# Redesigning a nanobody against a YjfA family protein

The target was a YjfA family protein from Fictibacillus.

Target sequence: MRWSTGCSKDARTVRSVDIVCEETDLVRGEVYIRHSNKCHASWAQVYFGFPLEKGETGNAEIRQFDSHKIFMRLYDCASPGGNGKVSPGQLSCYSAMVNNPAGNYARAQGVWSKNGIYFWGFGNTSYY

Starting nanobody, numbered sequentially rather than by an antibody scheme: QVQLQESGGGLVQPGGSLRLSCAASGSTSSILARGWYRQPPGKQREWVATIWKSGRKFYADSVKGRFAISRDNAKNTVYLQMNDLKPEDTAVYYCNAMTHEGESWGQGTQVTVSS

The predicted pose of the binder on its target:
């Protein structure tokens, strides 16, 4: 899967939501579904508004569904084709791509992990 | 591609004020966030302030209450108003822009706070 030379050239953001810590209502970043019509592919990307600090990590998860909205697979930033989870000092990452032709669906989840708690904050998009 | 150019740096006395500007050109509609970083002499670059596309603003603890980030979308420019400057604010100040394709950085502008 070649992210930078093909599918990203016609990519658009088709869904976005905030990544929020539910206890504090702190908005830390956003998660996006990026989609390429030419590649019939979707992926997740997260952006954190300022660099992650010690004890924090970030992730973007893309979930693929068939035409009946039955779950097929999950990829994240650490999957082959992604660029690794967000580490302290960094701002963003993207997941591997899933196939998403017309009639199929995808959802993204952004994750902000802190102090050993994976879901310190999160956001879930609607289906695309 | 996003290109960034800082201006407004200079020499100022302690307690003084400066306003930095960062003009953006190129694919500016793709920018998700704009920020300011600084590199003090002999130290690593450190984050100062961010303004998100939504207008939400964030500040490092060391500058809260003294610095204010703002923007003029018509001019594709962000500003950093620096008040009550201290010698430890001496640094090269860099602006940055985050897009879906990554970060772009300016060349930097020197701020020196000295009597």
């Amino acid at each position: 899967m070649r992210w930078s030379t093909g599918c990203s050239k016609d990519a658009r953001t088709v869904r976005s939501v905030d990544i929020v810590c539910e206890e504090t209502d702190l908005v830390r970043g956003e998660v996006y579904i990026r989609h390429s019509n030419k590649c019939h592919a979707s992926w997740a990307q997260v952006y954190f508004g300022f660099p992650l600090e010690k004890g924090e990590t970030g992730n973007a998860e893309i979930r693929q569904f068939d035409s009946h909205k039955i779950f097929m697979r999950l990829y994240d930033c650490a999957s082959p084709g992604g660029n690794g989870k967000v580490s302290p000092g960094q701002l963003s990452c993207y997941s591997a791509m899933v196939n998403n032709p017309a009639g199929n669906y995808a959802r993204a989840q952004g994750v902000w992990s802190k102090n050993g708690i994976y879901f310190w904050g999160f956001g879930n998009t609607s289906y695309y | 591609q996003v290109q960034l150019q800082e201006s407004g740096g200079g020499l100022v006395q302690p307690g003084g004020s400066l306003r930095l500007s960062c003009a953006a050109s190129g694919s500016t509609s793709s920018i998700l966030a704009r920020g300011w970083y600084r590199q003090p002499p002999g130290k690593q670059r450190e984050w100062v302030a961010t303004i998100w596309k939504s207008g939400r603003k964030f500040y490092a603890d060391s500058v809260k209450g003294r610095f204010a980030i703002s923007r003029d979308n018509a001019k594709n420019t962000v500003y950093l108003q620096m008040n009550d400057l201290k010698p430890e604010d001496t640094a090269v100040y860099y602006c940055n822009a985050m897009t879906h394709e990554g970060e772009s950085w300016g060349q930097g502008t020197q701020v020196t706070v000295s009597s």

All structures and effects on binding described here came from a model's assessment of the interface, and none was measured.

## R56M

Changing the nanobody's Arg56, in CDR2, to methionine gave a better predicted binder. Both side chains rested against the target's Val27. Methionine keeps a long, flexible reach without the charge, which probably suited that nonpolar neighbour. This design became the baseline.

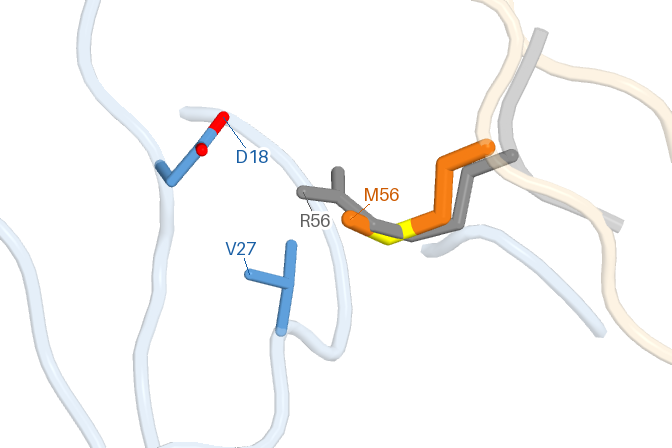
R56M beside target Asp18 and Val27, with the old side chain in gray, the new one in orange and target residues in blue. Only one of the repeated predictions is pictured each time, with dashes for its possible hydrogen bonds; only those that persist from model to model count as bonds in the text.

## L32I

L32I, in CDR1, made a poorer predicted binder than the baseline. The nanobody's Leu32 had touched both Tyr32 and Tyr47 of the target, whereas isoleucine reached only Tyr47. Branching closer to the backbone may have fitted these rings less well. A new hydrogen bond from binder His100 to target Tyr47 did not make up the difference.

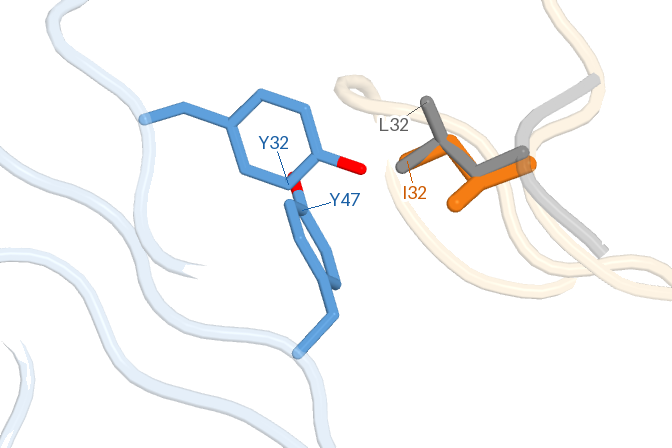
L32I with target Tyr32 and Tyr47.

## T50A+F58M+G102S+E103A

The design carrying T50A+F58M+G102S+E103A was a far poorer predicted binder and could not be placed reliably on the target. In the baseline's CDR2, Thr50 hydrogen-bonded to the backbone of target Gly49, and Phe58 lay against target Phe50. The CDR3 residues Gly102 and Glu103 only grazed the target. Losing the hydroxyl and the ring was a plausible cause, though the changes could not be separated.

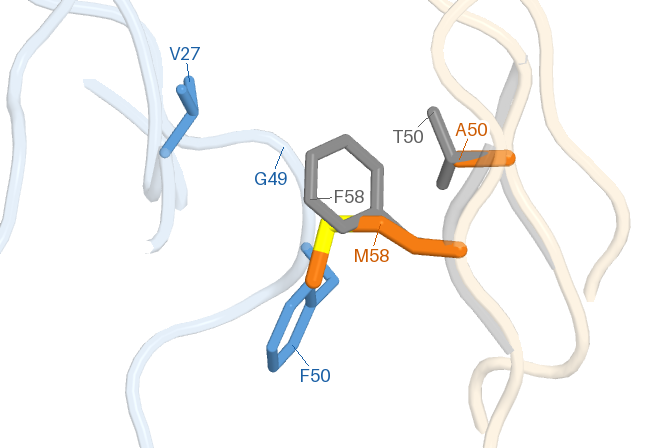
F58M and T50A overlaid on the baseline's pose, near target Val27, Gly49 and Phe50.

## L32V

With L32V, the nanobody was a poorer predicted binder. The smaller valine still touched target Tyr32 and Tyr47, perhaps less snugly. Meanwhile binder His100 gave up a hydrogen bond to target Gln45 and bonded to target Tyr47. These contacts did not clearly explain the decline.

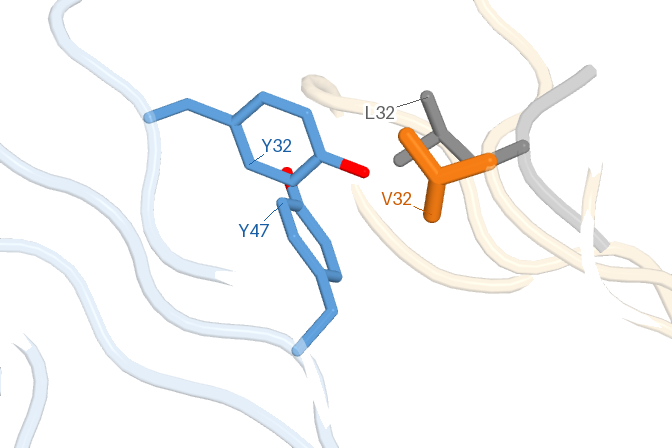
L32V next to target Tyr32 and Tyr47.

## M98L

M98L, in CDR3, produced a far poorer predicted binder. Methionine had reached target Tyr47 and Leu91, while the shorter, branched leucine met only Tyr47. Binder His100 also gained packing and hydrogen bonds with that tyrosine. The loop may have settled differently in this design, but the size of the drop was hard to explain from the contacts.

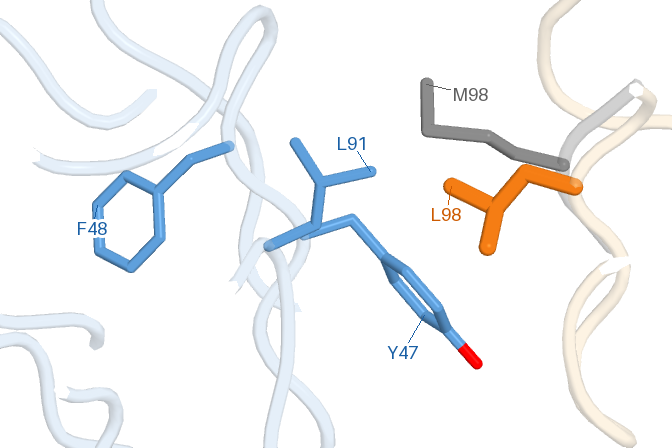
M98L among target Tyr47, Phe48 and Leu91.

## F58I

After F58I, in CDR2, the design was a much poorer predicted binder. Isoleucine kept the contact with target Phe50 and even added one with target Gly49. A flat aromatic ring probably matched the target's phenylalanine in a way that a branched aliphatic group could not, despite their similar hydrophobicity.

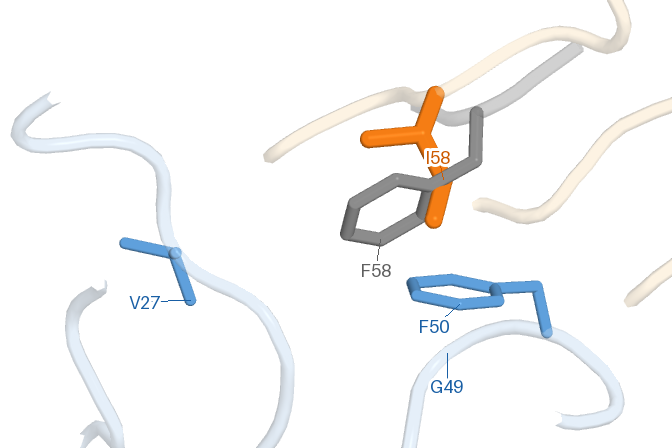
F58I with target Val27, Gly49 and Phe50.

## M98Y

M98Y led to a poorer predicted binder. The new tyrosine pressed against target Tyr47 and Ser92 and hydrogen-bonded to target Gln45 and Ser92, but lost methionine's contact with target Leu91.

Around target Tyr47, binder Ala33 came into contact, while binder Leu32 lost its packing and binder Thr99 its backbone hydrogen bond. Making room for the bulky ring apparently cost more than its new bonds returned.

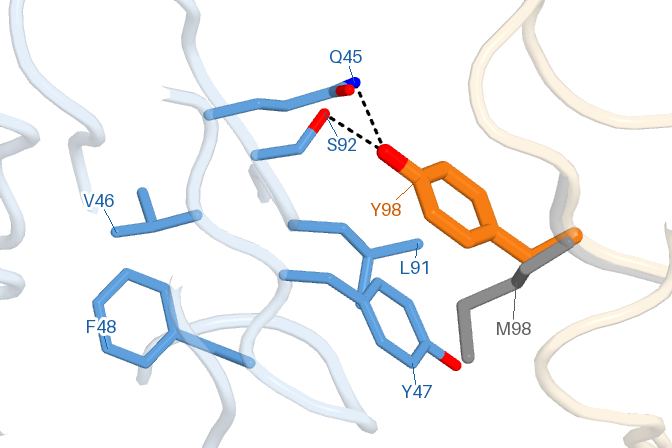
M98Y and its target neighbours, including Gln45, Tyr47, Leu91 and Ser92.

## T50N+F58L+E101N+G102I

Together, T50N+F58L+E101N+G102I made a far poorer predicted binder, with no dependable model of the complex. The changes replaced the binder's partners for target Gly49 and Phe50 and removed the charge that let binder Glu101 form a salt bridge with target Arg34. They also put bulk where a glycine had skimmed target Tyr47. Any of these could have contributed.

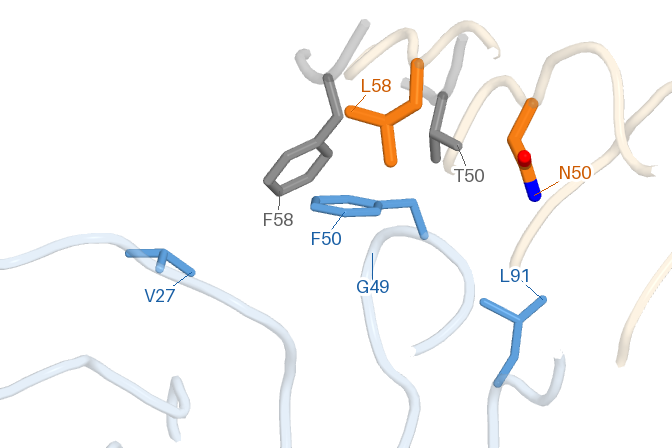
F58L and T50N near target Val27, Gly49, Phe50 and Leu91.

## W52Q

W52Q left the nanobody a much poorer predicted binder, and its position on the target became uncertain. In CDR2, Trp52 had spread across target Glu30, Phe48 and Gly49. Glutamine is smaller, polar and flexible, and probably could not stand in for that broad, flat surface.

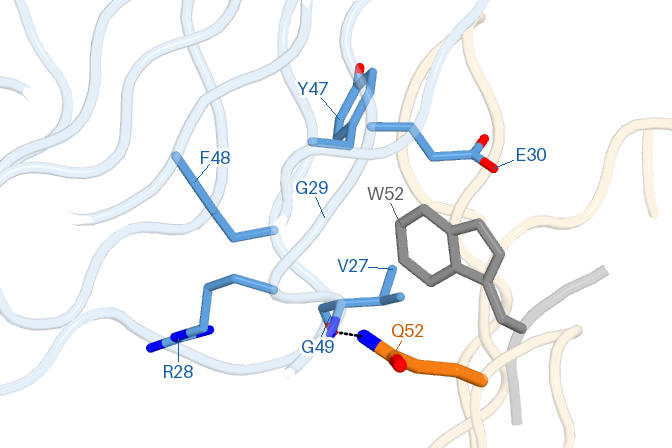
W52Q with nearby target residues, including Glu30, Tyr47, Phe48 and Gly49.

## T99F

The T99F design was a far poorer predicted binder, without a convincing bound arrangement. In CDR3, Thr99 had made a backbone hydrogen bond with target Tyr47. Phenylalanine has the same backbone atoms, so the harm may have been indirect, with the large ring altering the loop shape that presented them.

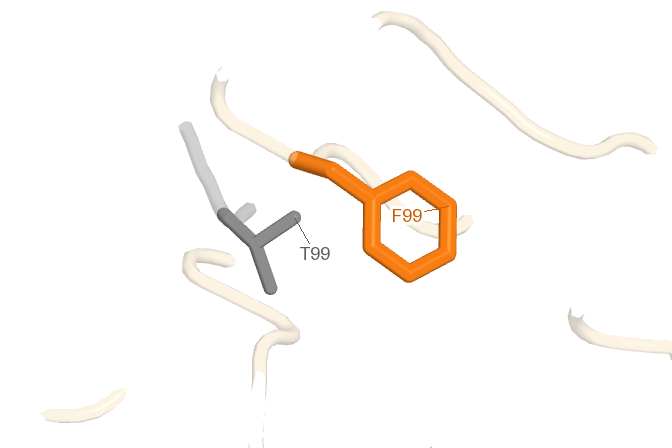
A close-up of T99F in the nanobody.

## L32F+T50N+F58A+G102A

Combining L32F+T50N+F58A+G102A gave a far poorer predicted binder that the model could not seat with confidence. The changes enlarged the side chain beside target Tyr32 and Tyr47, replaced the threonine bonded to target Gly49, removed the ring facing target Phe50 and added a methyl group in CDR3. Crowding at one site and a gap at another were both possible.

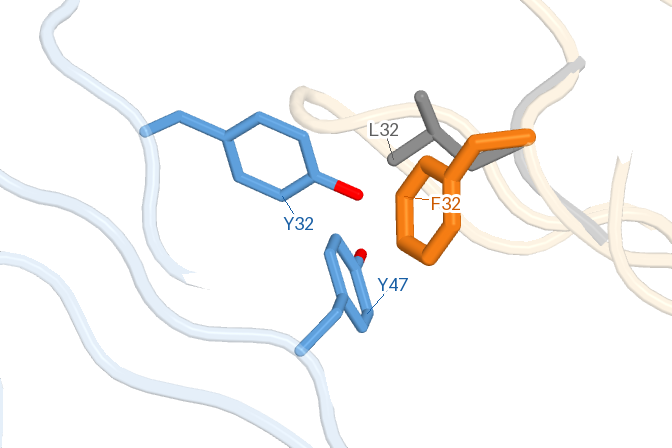
L32F superimposed on the baseline's pose, with target Tyr32 and Tyr47.

## W52D

W52D resulted in a much poorer predicted binder, with no trustworthy placement. Aspartate offers little of the surface that tryptophan had laid over target Glu30, Phe48 and Gly49, and Glu30 could repel its charge. Since neutral glutamine had also fared badly, the missing ring was the simpler explanation.

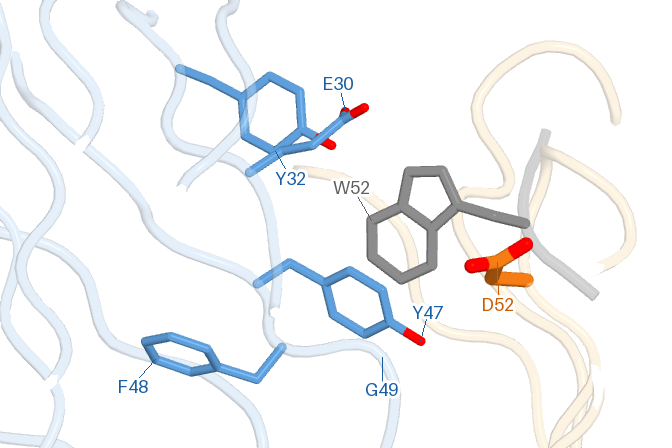
W52D beside target Glu30, Tyr32, Tyr47, Phe48 and Gly49.

## W52F+H100F+E101T+G102S

W52F+H100F+E101T+G102S yielded a poorer predicted binder. The nanobody's Phe52 preserved tryptophan's contacts and added target Tyr47. Nearby, binder Ser54 gained a hydrogen bond to target Glu30, and binder Phe58 reached target Arg28.

In CDR3, Phe100 kept histidine's packing against target Tyr32, Arg34 and Gln45 but lost its side-chain hydrogen bonds to target Thr13 and Gln45. Binder Thr101 could not form the salt bridge to target Arg34 and merely brushed target Ser8, while binder Ser102 found no lasting partner. These losses may have outweighed the gains in CDR2.

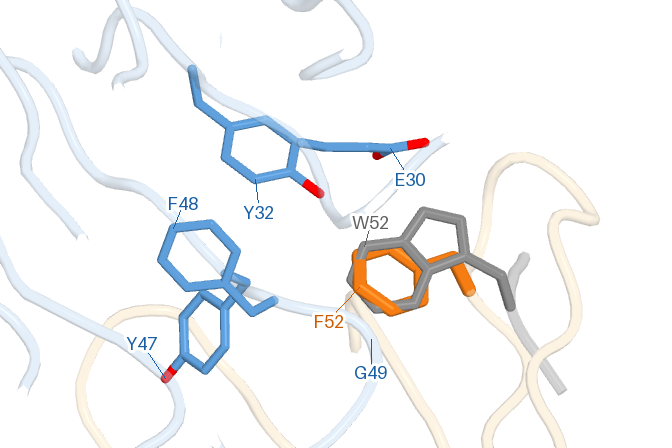
W52F among target Glu30, Tyr32, Tyr47, Phe48 and Gly49.

## L32T+F58Y+T99V+G102S

With L32T+F58Y+T99V+G102S, the design was a far poorer predicted binder, and its binding geometry was unresolved. Binder Leu32, Thr99 and Gly102 had all bordered target Tyr47, so that ring's surroundings changed considerably. F58Y also added a hydroxyl to the ring facing target Phe50. No single change could be blamed.

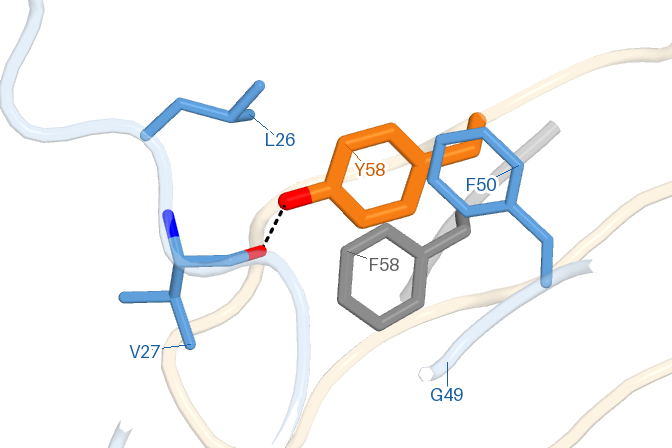
F58Y with target Leu26, Val27, Gly49 and Phe50.

## L32R+F58I+E101D

L32R+F58I+E101D made a much poorer predicted binder that lacked a reliable pose. Arginine brought length and charge to the spot beside target Tyr32 and Tyr47, and aspartate shortened the acid that had reached target Arg34. F58I, opposite target Phe50, had already been very costly alone and may have been enough. The baseline still carried only R56M.

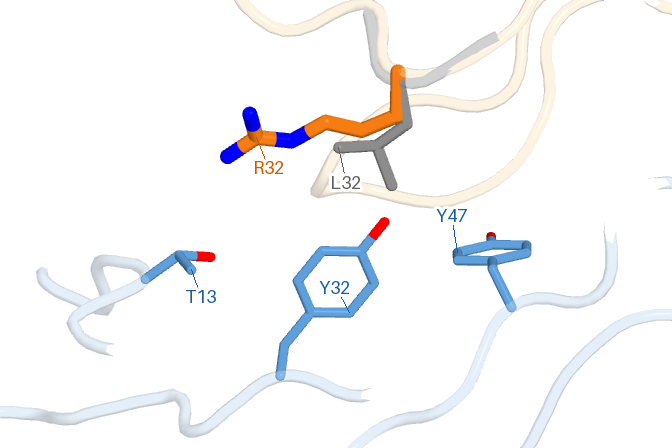
L32R laid onto the baseline's pose, near target Thr13, Tyr32 and Tyr47.

## W52F+M56N+H100F

The design carrying W52F+M56N+H100F was a far better predicted binder and became the baseline. Where binder Met56 had leaned on target Val27, asparagine hydrogen-bonded to target Asp18 and Glu30, acidic residues well suited to an amide donor.

Binder Phe52 again covered target Glu30, Tyr47, Phe48 and Gly49, and the contacts from binder Ser54 to target Glu30 and binder Phe58 to target Arg28 reappeared. Binder Phe100 lost histidine's hydrogen bonds but extended its packing to target Tyr47.

The earlier design containing W52F+H100F had kept Met56 and replaced Glu101 and Gly102. The contrast suggested a benefit from Asn56, from preserving those CDR3 residues, or from both.

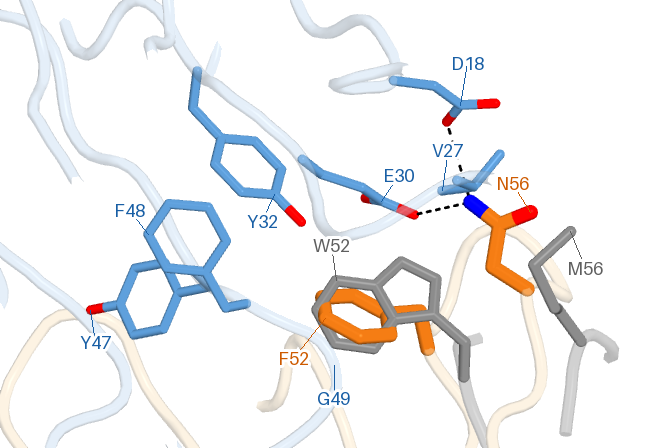
W52F and M56N with surrounding target residues, including Asp18, Val27, Glu30 and Tyr47.

## L32V+A33L+K53S+M98L

Adding L32V+A33L+K53S+M98L gave a better predicted binder, which became the new baseline. The nanobody's Val32 touched target Tyr32 and Tyr47, where leucine in the preceding baseline had met only Tyr47. Its Leu33 reached target Tyr47, whereas alanine had made no consistent contact. Its Leu98 sat against that same ring, which methionine had by then only grazed.

Neither lysine nor serine at binder position 53 engaged the target steadily. Binder Phe100 gained a backbone hydrogen bond to target Gln45, and binder Glu101 regained its salt bridge with target Arg34.

L32V and M98L had each hurt when made alone in an earlier baseline. With different neighbours, they may have fitted into a closer hydrophobic cluster around target Tyr47.

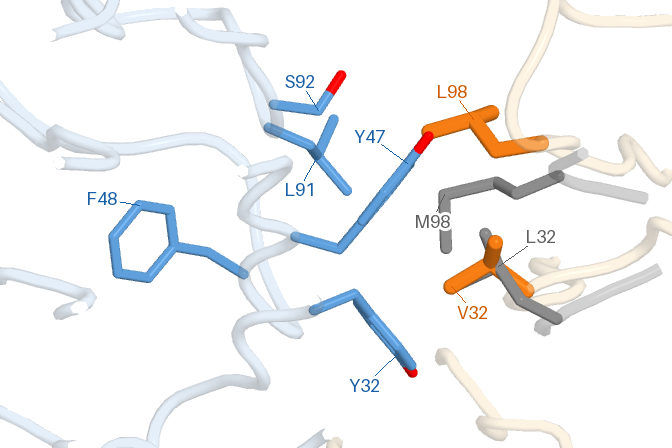
L32V and M98L beside target Tyr32, Tyr47, Phe48, Leu91 and Ser92.

## L98M

The reversal L98M gave about as good a predicted binder as the baseline, so Leu98 stayed. Methionine kept the contact with target Tyr47 and reached target Leu91 again, to no evident benefit. The preceding gain therefore probably came from among the other changes, and the earlier preference for methionine seemed to depend on the surrounding residues.

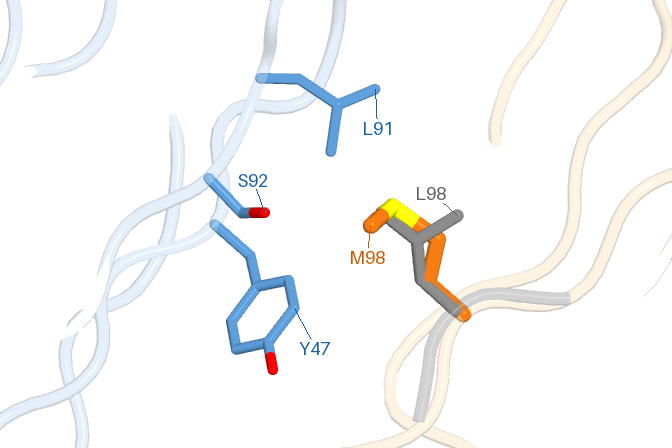
L98M with target Tyr47, Leu91 and Ser92.

## The final design and what the predictions favor

The best design carried L32V+A33L+W52F+K53S+R56N+M98L+H100F. It was a far better predicted binder than the starting nanobody, with a confidently modelled interface.

Final sequence: QVQLQESGGGLVQPGGSLRLSCAASGSTSSIVLRGWYRQPPGKQREWVATIFSSGNKFYADSVKGRFAISRDNAKNTVYLQMNDLKPEDTAVYYCNALTFEGESWGQGTQVTVSS

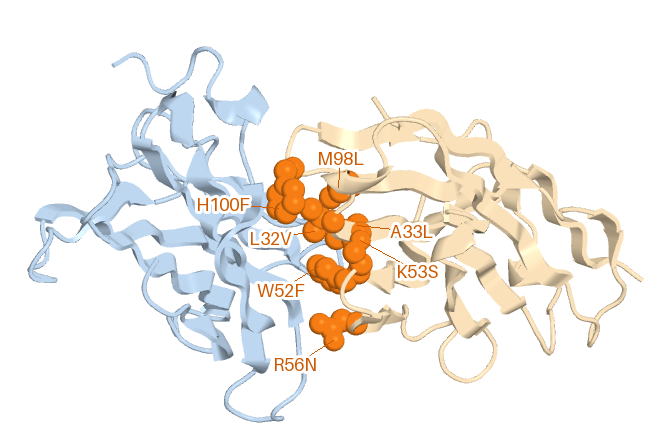
The final complex, with the target in pale blue, the nanobody in pale orange and side chains that differ from the start as orange spheres.

The predictions favor a binder that surrounds target Tyr47 with hydrophobic side chains. Val32, Leu33 and either leucine or methionine at position 98 filled that role, together with Phe52 and Phe100. They also favor aromatic rings at binder positions 52 and 58, along the target stretch from Phe48 to Phe50, where the nanobody's framework Trp47 added packing against target Phe50 and Pro51.

Around this core, the favored design had matched polar partners. Binder Asn56 bonded to target Asp18 and Glu30, binder Ser54 to target Glu30, and binder Thr50 to the backbone of target Gly49. In CDR3, Thr99 kept its backbone bond with target Tyr47, and Glu101 paired with target Arg34.

The predictions argue against small polar residues at binder position 52, isoleucine at 58, phenylalanine at 99 and, in the setting tested, isoleucine at 32 or tyrosine at 98. Binder Thr50 and Glu101 look worth keeping, although they were only replaced alongside other changes. Positions 32 and 98 are best chosen together with their neighbours, since side chains that weakened predicted binding alone were part of the most favored combination.